A minibinder against the LPS-assembly lipoprotein of Hoeflea

The starting design is an 87-residue minibinder that lays its beta strands against helices and a loop of the target, the LPS-assembly lipoprotein from Hoeflea. All structures and outcomes here come from computer prediction of the interface, with nothing measured in a lab.

Target sequence: MLLSEAAGSGWKARALSAGLALVMLAGCQAQPLYGSIQGETQSVSVSTADSRVEQTVRNELVLGFGGEQTHAAYQLDLSVSSNMSGLLPGGVDNEFSAARVTVTATYVLKSASTGETLKDGSRFADAQLDLPSQQFAQIRARSEAEDRAAREVAALVRADVAAALAR

Starting design: NSLKERYPEKIGDIYIDVDERGPNIFIDILIERGDKRVEMEVSDKGNVSRYEGSSIEEAKEYLKEVLEKTEHEDVKELLRFVLEKLQ

Predicted complex (target, then binder):
Amino acid sequence: MLLSEAAGSGWKARALSAGLALVMLAGCQAQPLYGSIQGETQSVSVSTADSRVEQTVRNELVLGFGGEQTHAAYQLDLSVSSNMSGLLPGGVDNEFSAARVTVTATYVLKSASTGETLKDGSRFADAQLDLPSQQFAQIRARSEAEDRAAREVAALVRADVAAALAR
Amino acid sequence: NSLKERYPEKIGDIYIDVDERGPNIFIDILIERGDKRVEMEVSDKGNVSRYEGSSIEEAKEYLKEVLEKTEHEDVKELLRFVLEKLQ
């Protein structure tokens, strides 16, 4: 009944084997050359952090750039600050305190080989929080708001870097 | 065990948050004693990255200059038990 099935299987097996070999050959030759050419955002290293909020921004940037880079073509010098200010209702003494955290990132993007500045800038983001009456909860609330603002500002900086490197 | 788990978040009128998820350890400290309030952040490197508030002897002289510029030892026994509970 299906004698051609055996012959068909034979030619399909050869075609599959040939396809696999071609994939293997194609993969091994181009990688070393392309591996030495620095990619855009994946070839960026970020300066060390000096505070918790700066560490949070840095972590988001490094993640967005594809991980830590040991031989990056570009260096991003980052400085992050956080400021909290109160938000109180006017005149009425019946609410919780509220606050706003502003996280500001300033940065300089440089060529690692020449030190030439490719882009610099400043970005900020806000996050709001309720200030709990219990003091230990206030530490946590501020830290959580800083984390939210840090993630937002990191996205803005990442976009600036990506745009600068695309030119 | 992490340093965060070895100390309570509250020690008297002192409140502590330890963050070990980065390559550094950051310790946020809130002191609220009477009408005095200090909030600060210090690191395992002995630095003060943030300081806000009124004195409590200028937060016991920046926690005795981040307990003589740490070199960790469980952040010098959590800043010598937060300067012996700020006396």
């Amino acid at each position: 009944m299906l004698l051609s099935e055996a012959a068909g299987s034979g030619w399909k097996a050869r075609a599959l084997s040939a396809g696999l070999a071609l994939v293997m050959l194609a993969g091994c030759q181009a990688q070393p050359l392309y591996g030495s050419i620095q990619g855009e955002t994946q070839s960026v290293s970020v300066s060390t952090a000096d505070s918790r909020v700066e560490q949070t921004v840095r972590n988001e940037l490094v993640l967005g750039f594809g991980g830590e880079q040991t031989h990056a073509a570009y260096q991003l010098d980052l400085s992050v600050s956080s400021n909290m200010s109160g938000l109180l209702p006017g005149g009425v003494d019946n609410e919780f305190s509220a606050a706003r955290v502003t996280v500001t990132a300033t940065y300089v993007l440089k060529s690692a080989s020449t030190g030439e500045t490719l882009k610099d800038g400043s970005r900020f983001a806000d996050a709001q929080l309720d200030l709990p009456s219990q003091q230990f909860a206030q530490i946590r609330a501020r830290s959580e708001a800083e984390d939210r603002a840090a993630r937002e500002v990191a996205a803005l900086v990442r976009a600036d870097v990506a745009a600068a490197l695309a030119r | 065990n992490s340093l965060k788990e070895r100390y309570p978040e509250k020690i008297g009128d002192i409140y502590i948050d330890v963050d070990e998820r980065g390559p550094n350890i950051f310790i946020d400290i809130l002191i609220e004693r009477g009408d005095k309030r200090v909030e600060m952040e210090v690191s395992d490197k002995g630095n003060v990255s943030r300081y806000e508030g009124s004195s409590i002897e200028e937060a016991k002289e920046y926690l005795k200059e981040v307990l003589e510029k740490t070199e960790h030892e469980d952040v010098k026994e959590l800043l010598r038990f937060v300067l012996e509970k700020l006396q």

The binder covers two patches. At one, its Phe26, Asp19, Glu41 and Ser49 gather around target Asp50, Ser51, Arg52 and Gln55. At the other, its Tyr15, Asp17 and Leu30 lie against target Gln135, Phe136 and Ile139, while its Glu39 and Glu52 form salt bridges with target Arg142.

1. The first design carries E9A, F26L and E32R. In the starting binder, Glu9 pairs with target Arg140, Phe26 rests on the patch around target Arg52, and Glu32 hydrogen-bonds to target Gln135. Predicted affinity is far lower, and the starting design is kept. No reliable pose emerges, so a smaller side chain at 26 and the loss of two acids are only possible causes.

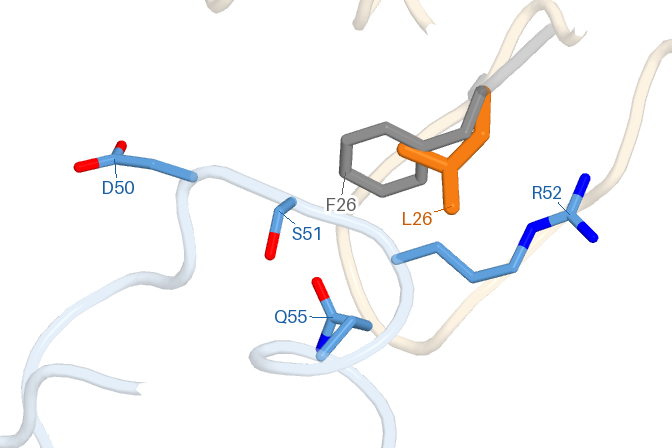
F26L overlaid on the earlier pose, with the old side chain gray, the new one orange, and target Asp50, Ser51, Arg52 and Gln55 blue. Here and below, any dashes link polar atoms that lie close in one sampled model; the discussion ignores those that don't recur across predictions.

2. E9Y, D17V and Y51R replace Glu9, the partner of target Arg140, Asp17, which lies on target Ile139, and Tyr51, which has no lasting contact. Computed binding goes up sharply, making this the best design so far, and all three mutations carry forward. Val17 packs against target Phe136 and Ile139, Tyr9 only grazes Phe136, and Arg51 finds no steady partner. Binder Lys10 also reaches Phe136, and binder Arg50 pairs with target Glu146. Valine probably suits this hydrophobic surface better than a carboxylate, which is costly to strip of water, though its effect is not isolated.

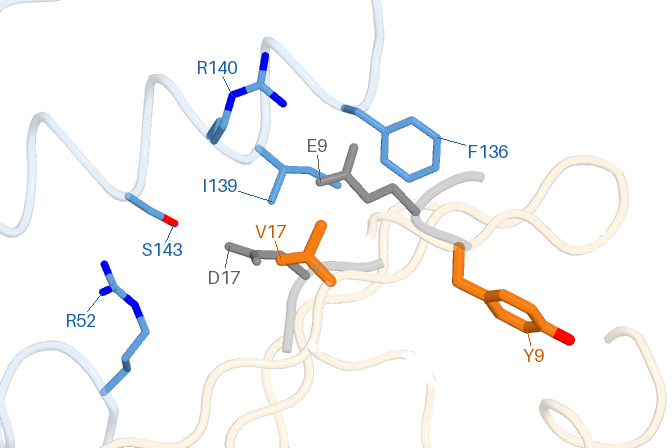
D17V and E9Y with target Arg52, Phe136, Ile139, Arg140 and Ser143.

3. F26A removes the ring that covers target Ser51, Arg52 and Gln55, while E32R and E39L replace the acids that bond to target Gln135 and Arg142. The set is predicted to be very harmful. The binder cannot be placed with confidence, perhaps because both patches lose support at once.

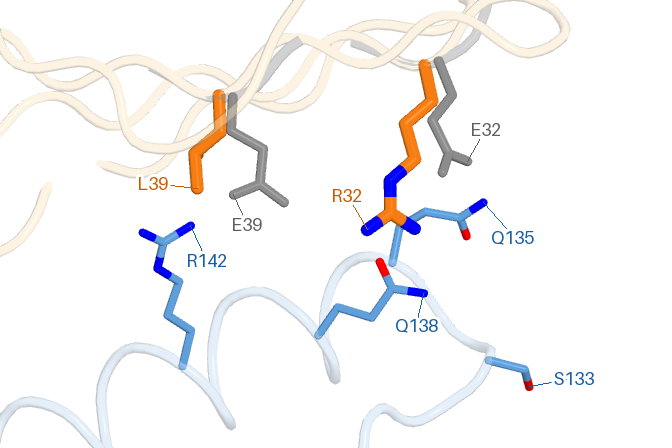
E32R and E39L on the earlier pose, near target Gln135, Gln138 and Arg142.

4. This design combines P23H, R37N and E52D. Binder Pro23 brushes target Gln55 from a loop, Arg37 hydrogen-bonds to target Gln138, and Glu52 pairs with target Arg142. Computed binding goes down steeply. There is no dependable pose to inspect, but the shorter side chains at 37 and 52 may fail to reach their partners.

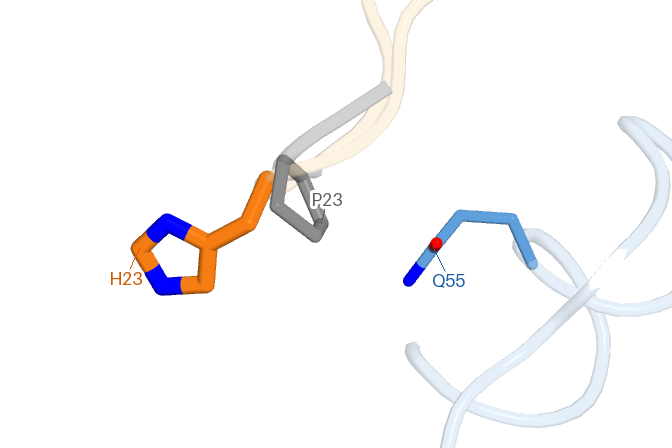
P23H on the earlier pose, beside target Gln55.

5. Y9E, V17D and Y62K change Tyr9, at the edge of target Phe136, Val17, on target Phe136 and Ile139, and Tyr62, a helix residue with no steady target contact. Predicted affinity is much lower. Glu9 pairs with target Arg140 again and Asp17 with target Arg52, while binder Lys10 leaves Phe136. These salt bridges apparently cannot replace the hydrophobic packing, although Y62K may also contribute.

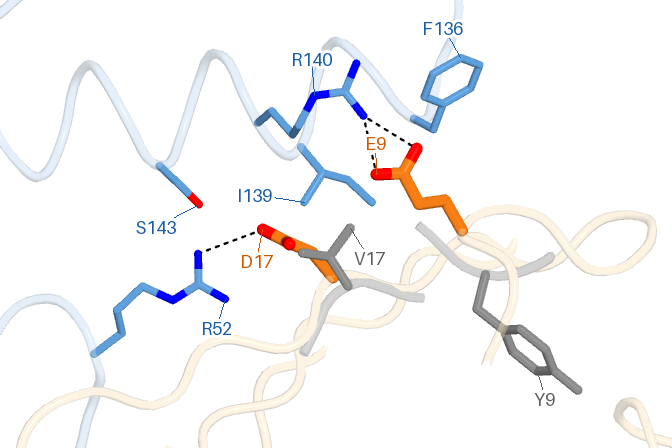
V17D and Y9E with target Arg52, Phe136, Ile139 and Arg140.

6. The mutations are Y9M, F26Q and E41Q. Tyr9 lightly touches target Phe136, Phe26 covers the patch around target Arg52, and Glu41 engages both that arginine's backbone and its charge. Together they are predicted to be strongly harmful. The pose is uncertain; plausibly the arginine misses the ring and the negative charge beside it.

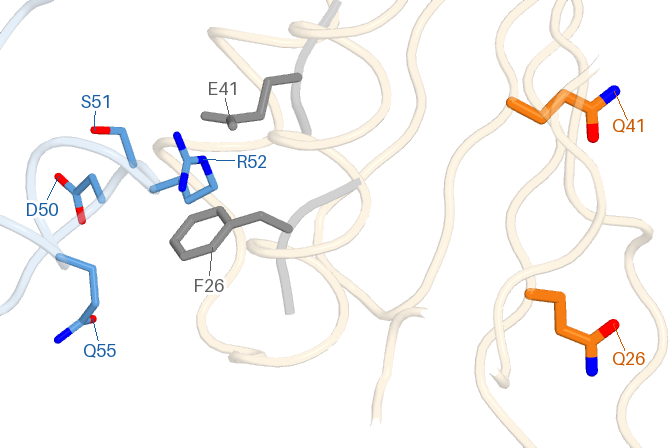
F26Q and E41Q on the earlier pose, with target Asp50, Ser51, Arg52 and Gln55.

7. K10N, L30H and E52Y alter Lys10 on target Phe136, Leu30 on target Gln135 and Ile139, and Glu52 opposite target Arg142. Computed binding goes far down. The binder shifts: His30 keeps only Ile139, Asn10 and Tyr52 have no steady contacts, and binder Glu39 also parts from Arg142. Losing both bridges to that arginine is a likely part of the cost.

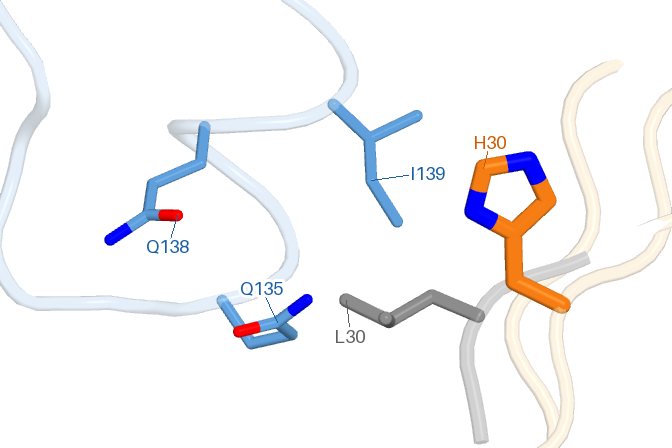
L30H with target Gln135, Gln138 and Ile139.

8. Next come K10V, N24D and L30Q. Lys10 leans on target Phe136, Asn24 hydrogen-bonds to target Gln55, and Leu30 meets target Gln135 and Ile139. The result is a much lower predicted affinity, with no trustworthy placement. Glutamine, like histidine, may be too polar for position 30, but both designs also change Lys10.

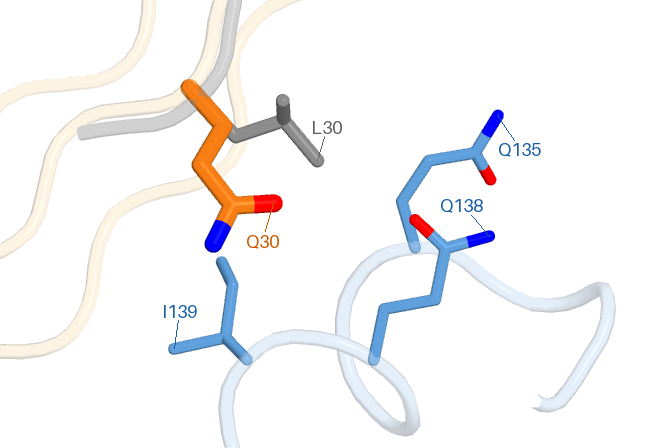
L30Q on the earlier pose, facing target Gln135, Gln138 and Ile139.

9. V17A, P23Y and E52Y replace the valine on target Phe136 and Ile139, the proline skimming target Gln55, and an acid paired with target Arg142. This combination is predicted to be very harmful, and its pose is unresolved. Alanine may be too small to cover the hydrophobic patch, and tyrosine lacks the charge for a salt bridge.

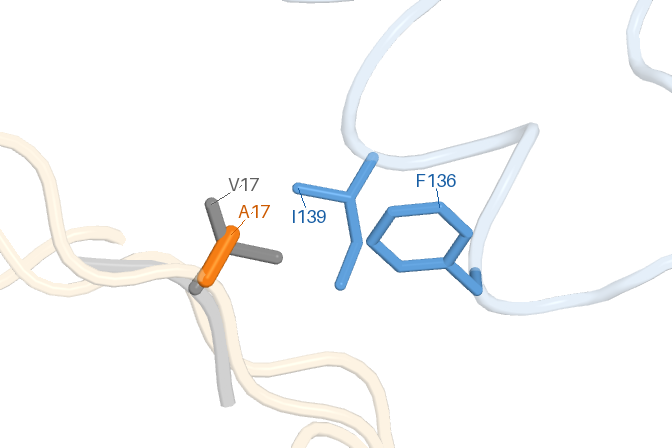
V17A with target Phe136 and Ile139.

10. This design makes R21Q, E41D and S49T. Arg21 lies against target Arg52 and Gln55 and bonds to target Thr56 and Asp147; Glu41 holds target Arg52, and Ser49 touches target Ser51. Predicted affinity is lower. Gln21 keeps Gln55 and hydrogen-bonds to target Asn59, and Thr49 keeps Ser51, but Asp41 loses its hold, probably because it is one carbon shorter. The salt bridges from binder Glu39 and Arg50 also disappear.

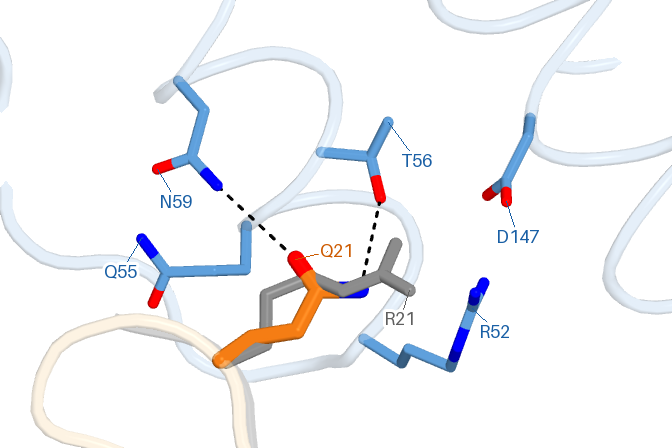
R21Q with target Arg52, Gln55, Thr56, Asn59 and Asp147.

11. R21L, G22P and L30M act on Arg21, whose charge sits close to that of target Arg52, Gly22, a loop residue grazing target Gln55, and Leu30, on target Gln135 and Ile139. Computed binding goes up greatly, and all three carry forward in the new best design so far. Leu21 packs against Arg52 and Gln55, while Pro22 and Met30 keep their predecessors' contacts. Binder Tyr15 and Asn47 gain hydrogen bonds to target Gln135 and Asp50, respectively. Leucine plausibly preserves packing without the charge repulsion, and proline may stiffen the loop, but their shares cannot be separated from that of methionine.

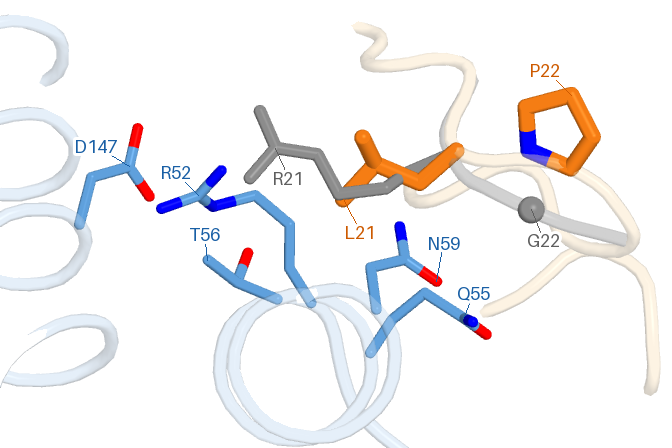
R21L and G22P with target Arg52, Gln55, Thr56, Asn59 and Asp147.

12. P8W, I16L and S49Q change Pro8, which rests on target Phe136, Ile16, which just reaches it, and Ser49, on target Ser51. They are predicted to be highly harmful. Trp8 spreads over target Phe136, Ile139 and Arg140, but the binder moves and its Val17 loses that patch. Leu16 has no steady contact, and Gln49 has only faint ones. The bulky tryptophan may gain its contacts by displacing better ones.

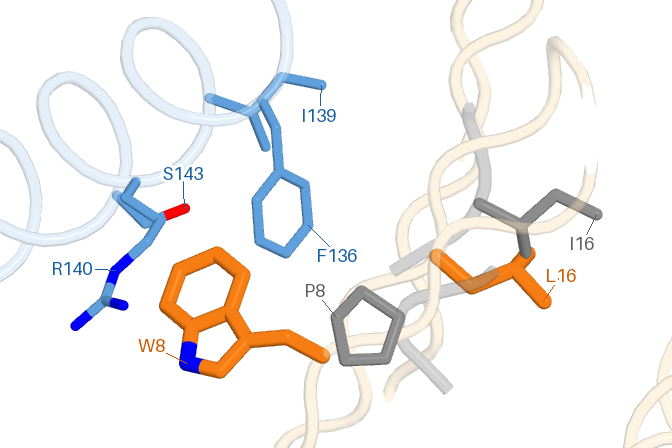
P8W and I16L with target Phe136, Ile139, Arg140 and Ser143.

13. F26I, R37K and E39V replace the ring on target Ser51, Arg52 and Gln55, the arginine bonded to target Gln138, and an acid paired with target Arg142. Predicted affinity is far lower, and no clear binding mode appears. Isoleucine may be a poor substitute for a flat ring, and valine cannot keep the salt bridge.

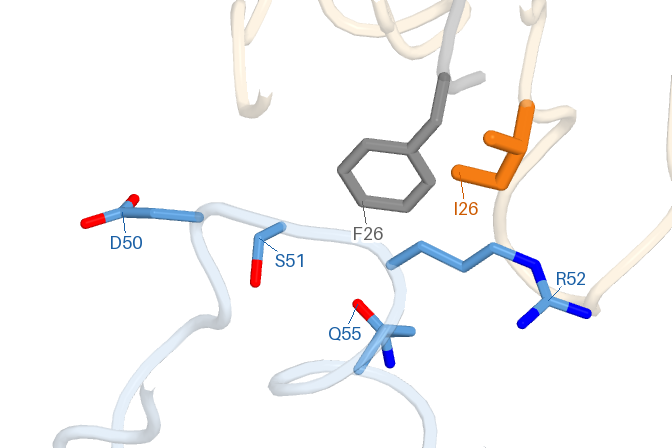
F26I with target Asp50, Ser51, Arg52 and Gln55.

14. Here the mutations are F26Y, R37S and R50W. Phe26 sits on the patch around target Arg52, Arg37 bonds to target Gln138, and Arg50 lies along target Arg142 while pairing with target Glu146. Computed binding goes down a long way. Tyr26 keeps the ring's contacts and adds hydrogen bonds to target Gln55 and the Ser51 backbone. However, the pose shifts, and binder Ser37, Trp50 and Val17 lose their contacts, which likely outweighs the new bonds.

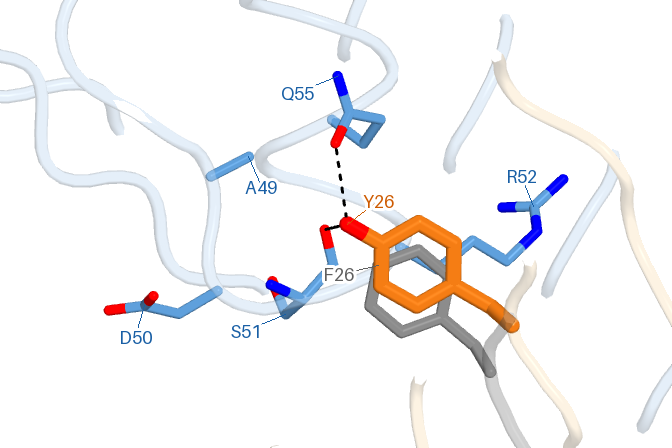
F26Y with target Ala49, Asp50, Ser51, Arg52 and Gln55.

15. M30E, R37A and N47V alter Met30, on target Gln135 and Ile139, and two hydrogen-bonding residues, Arg37 at target Gln138 and Asn47 at target Asp50. The prediction is that they are very harmful. In a shifted pose, Glu30 retains both neighbours and hydrogen-bonds to Gln135, Ala37 scarcely reaches the target, and Val47 has no steady contact. The lost hydrogen bonds and a charge beside Ile139 are plausible causes.

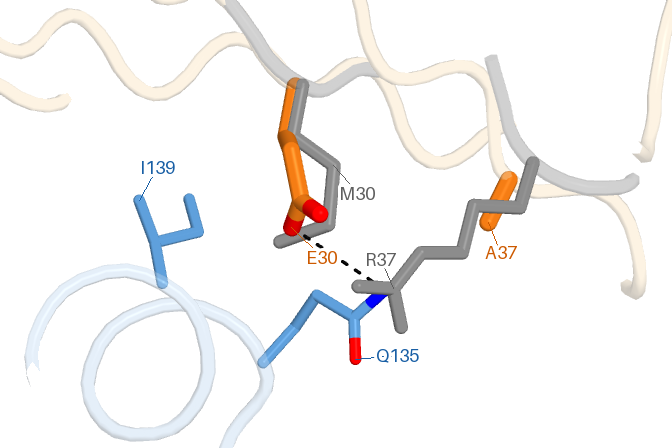
M30E and R37A near target Gln135 and Ile139, with the old binder laid onto the new pose.

16. Y15L, F26T and R50E replace Tyr15 on target Gln135 and Phe136, Phe26 around target Arg52, and Arg50, the partner of target Glu146. Predicted affinity is much lower. No convincing pose results, possibly because each patch loses an aromatic ring and binder Glu50 would face another acid.

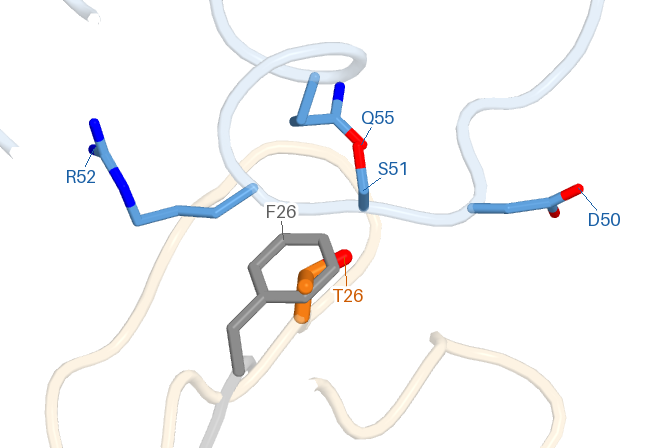
F26T on the earlier pose, with target Asp50, Ser51, Arg52 and Gln55.

17. P8K, Y9E and M30L change Pro8, on target Phe136, Tyr9, at its edge, and Met30, on target Gln135 and Ile139. Computed binding goes down sharply, leaving no reliable contacts to explain why. Glu9 and Leu30 both occur in earlier designs with defined poses, so suspicion falls on Lys8 or on the combination.

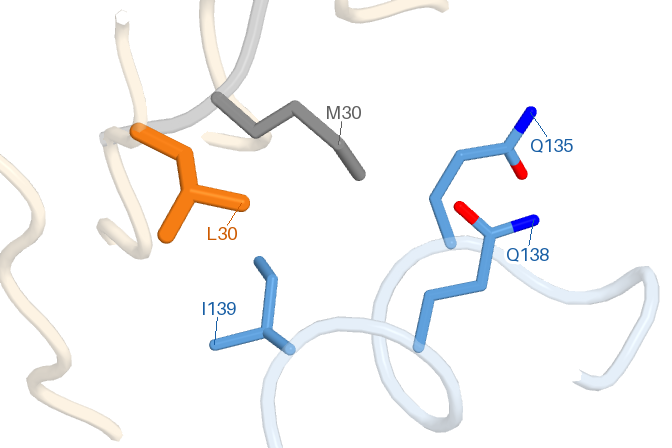
M30L on the earlier pose, with target Gln135, Gln138 and Ile139.

The best design overall is design 11, which carries E9Y, D17V, R21L, G22P, L30M and Y51R. Its interface is modelled with confidence, and its predicted affinity is far higher than that of the starting design.

Final design: NSLKERYPYKIGDIYIVVDELPPNIFIDIMIERGDKRVEMEVSDKGNVSRREGSSIEEAKEYLKEVLEKTEHEDVKELLRFVLEKLQ

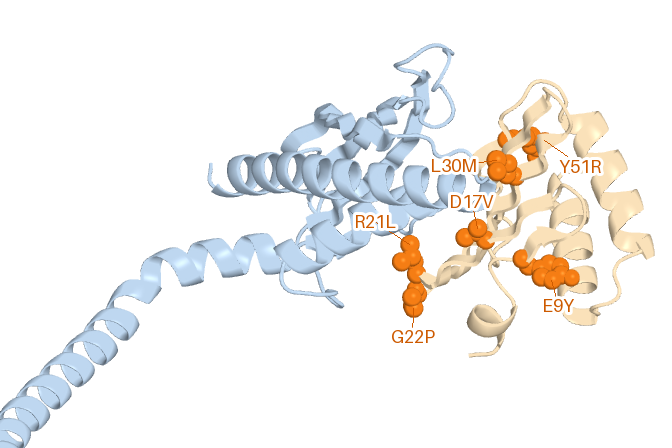
The whole final complex, with the target pale blue, the binder pale orange, and side chains that differ from the start as orange spheres.

The predictions favor a binder that packs against both patches, though mutations always came in groups, so each position's role is inferred. At target Gln135, Phe136 and Ile139, they favor nonpolar Val17 and Met30, supported by Tyr15, Pro8 and Lys10. Around target Arg52 and Gln55, they favor the ring of Phe26 and an uncharged Leu21, with the acids Asp19 and Glu41 alongside. Polar partners complete the interface: binder Glu39 and Glu52 for target Arg142, Arg50 for target Glu146, Arg37 for target Gln138, Glu32 for target Gln135, Asn24 for target Gln55, and Asn47 for target Asp50. The predictions disfavor designs that replace Phe26, put a charged or very small residue at 17, put a polar one at 30 or a large one at 8, or shorten or remove those polar partners.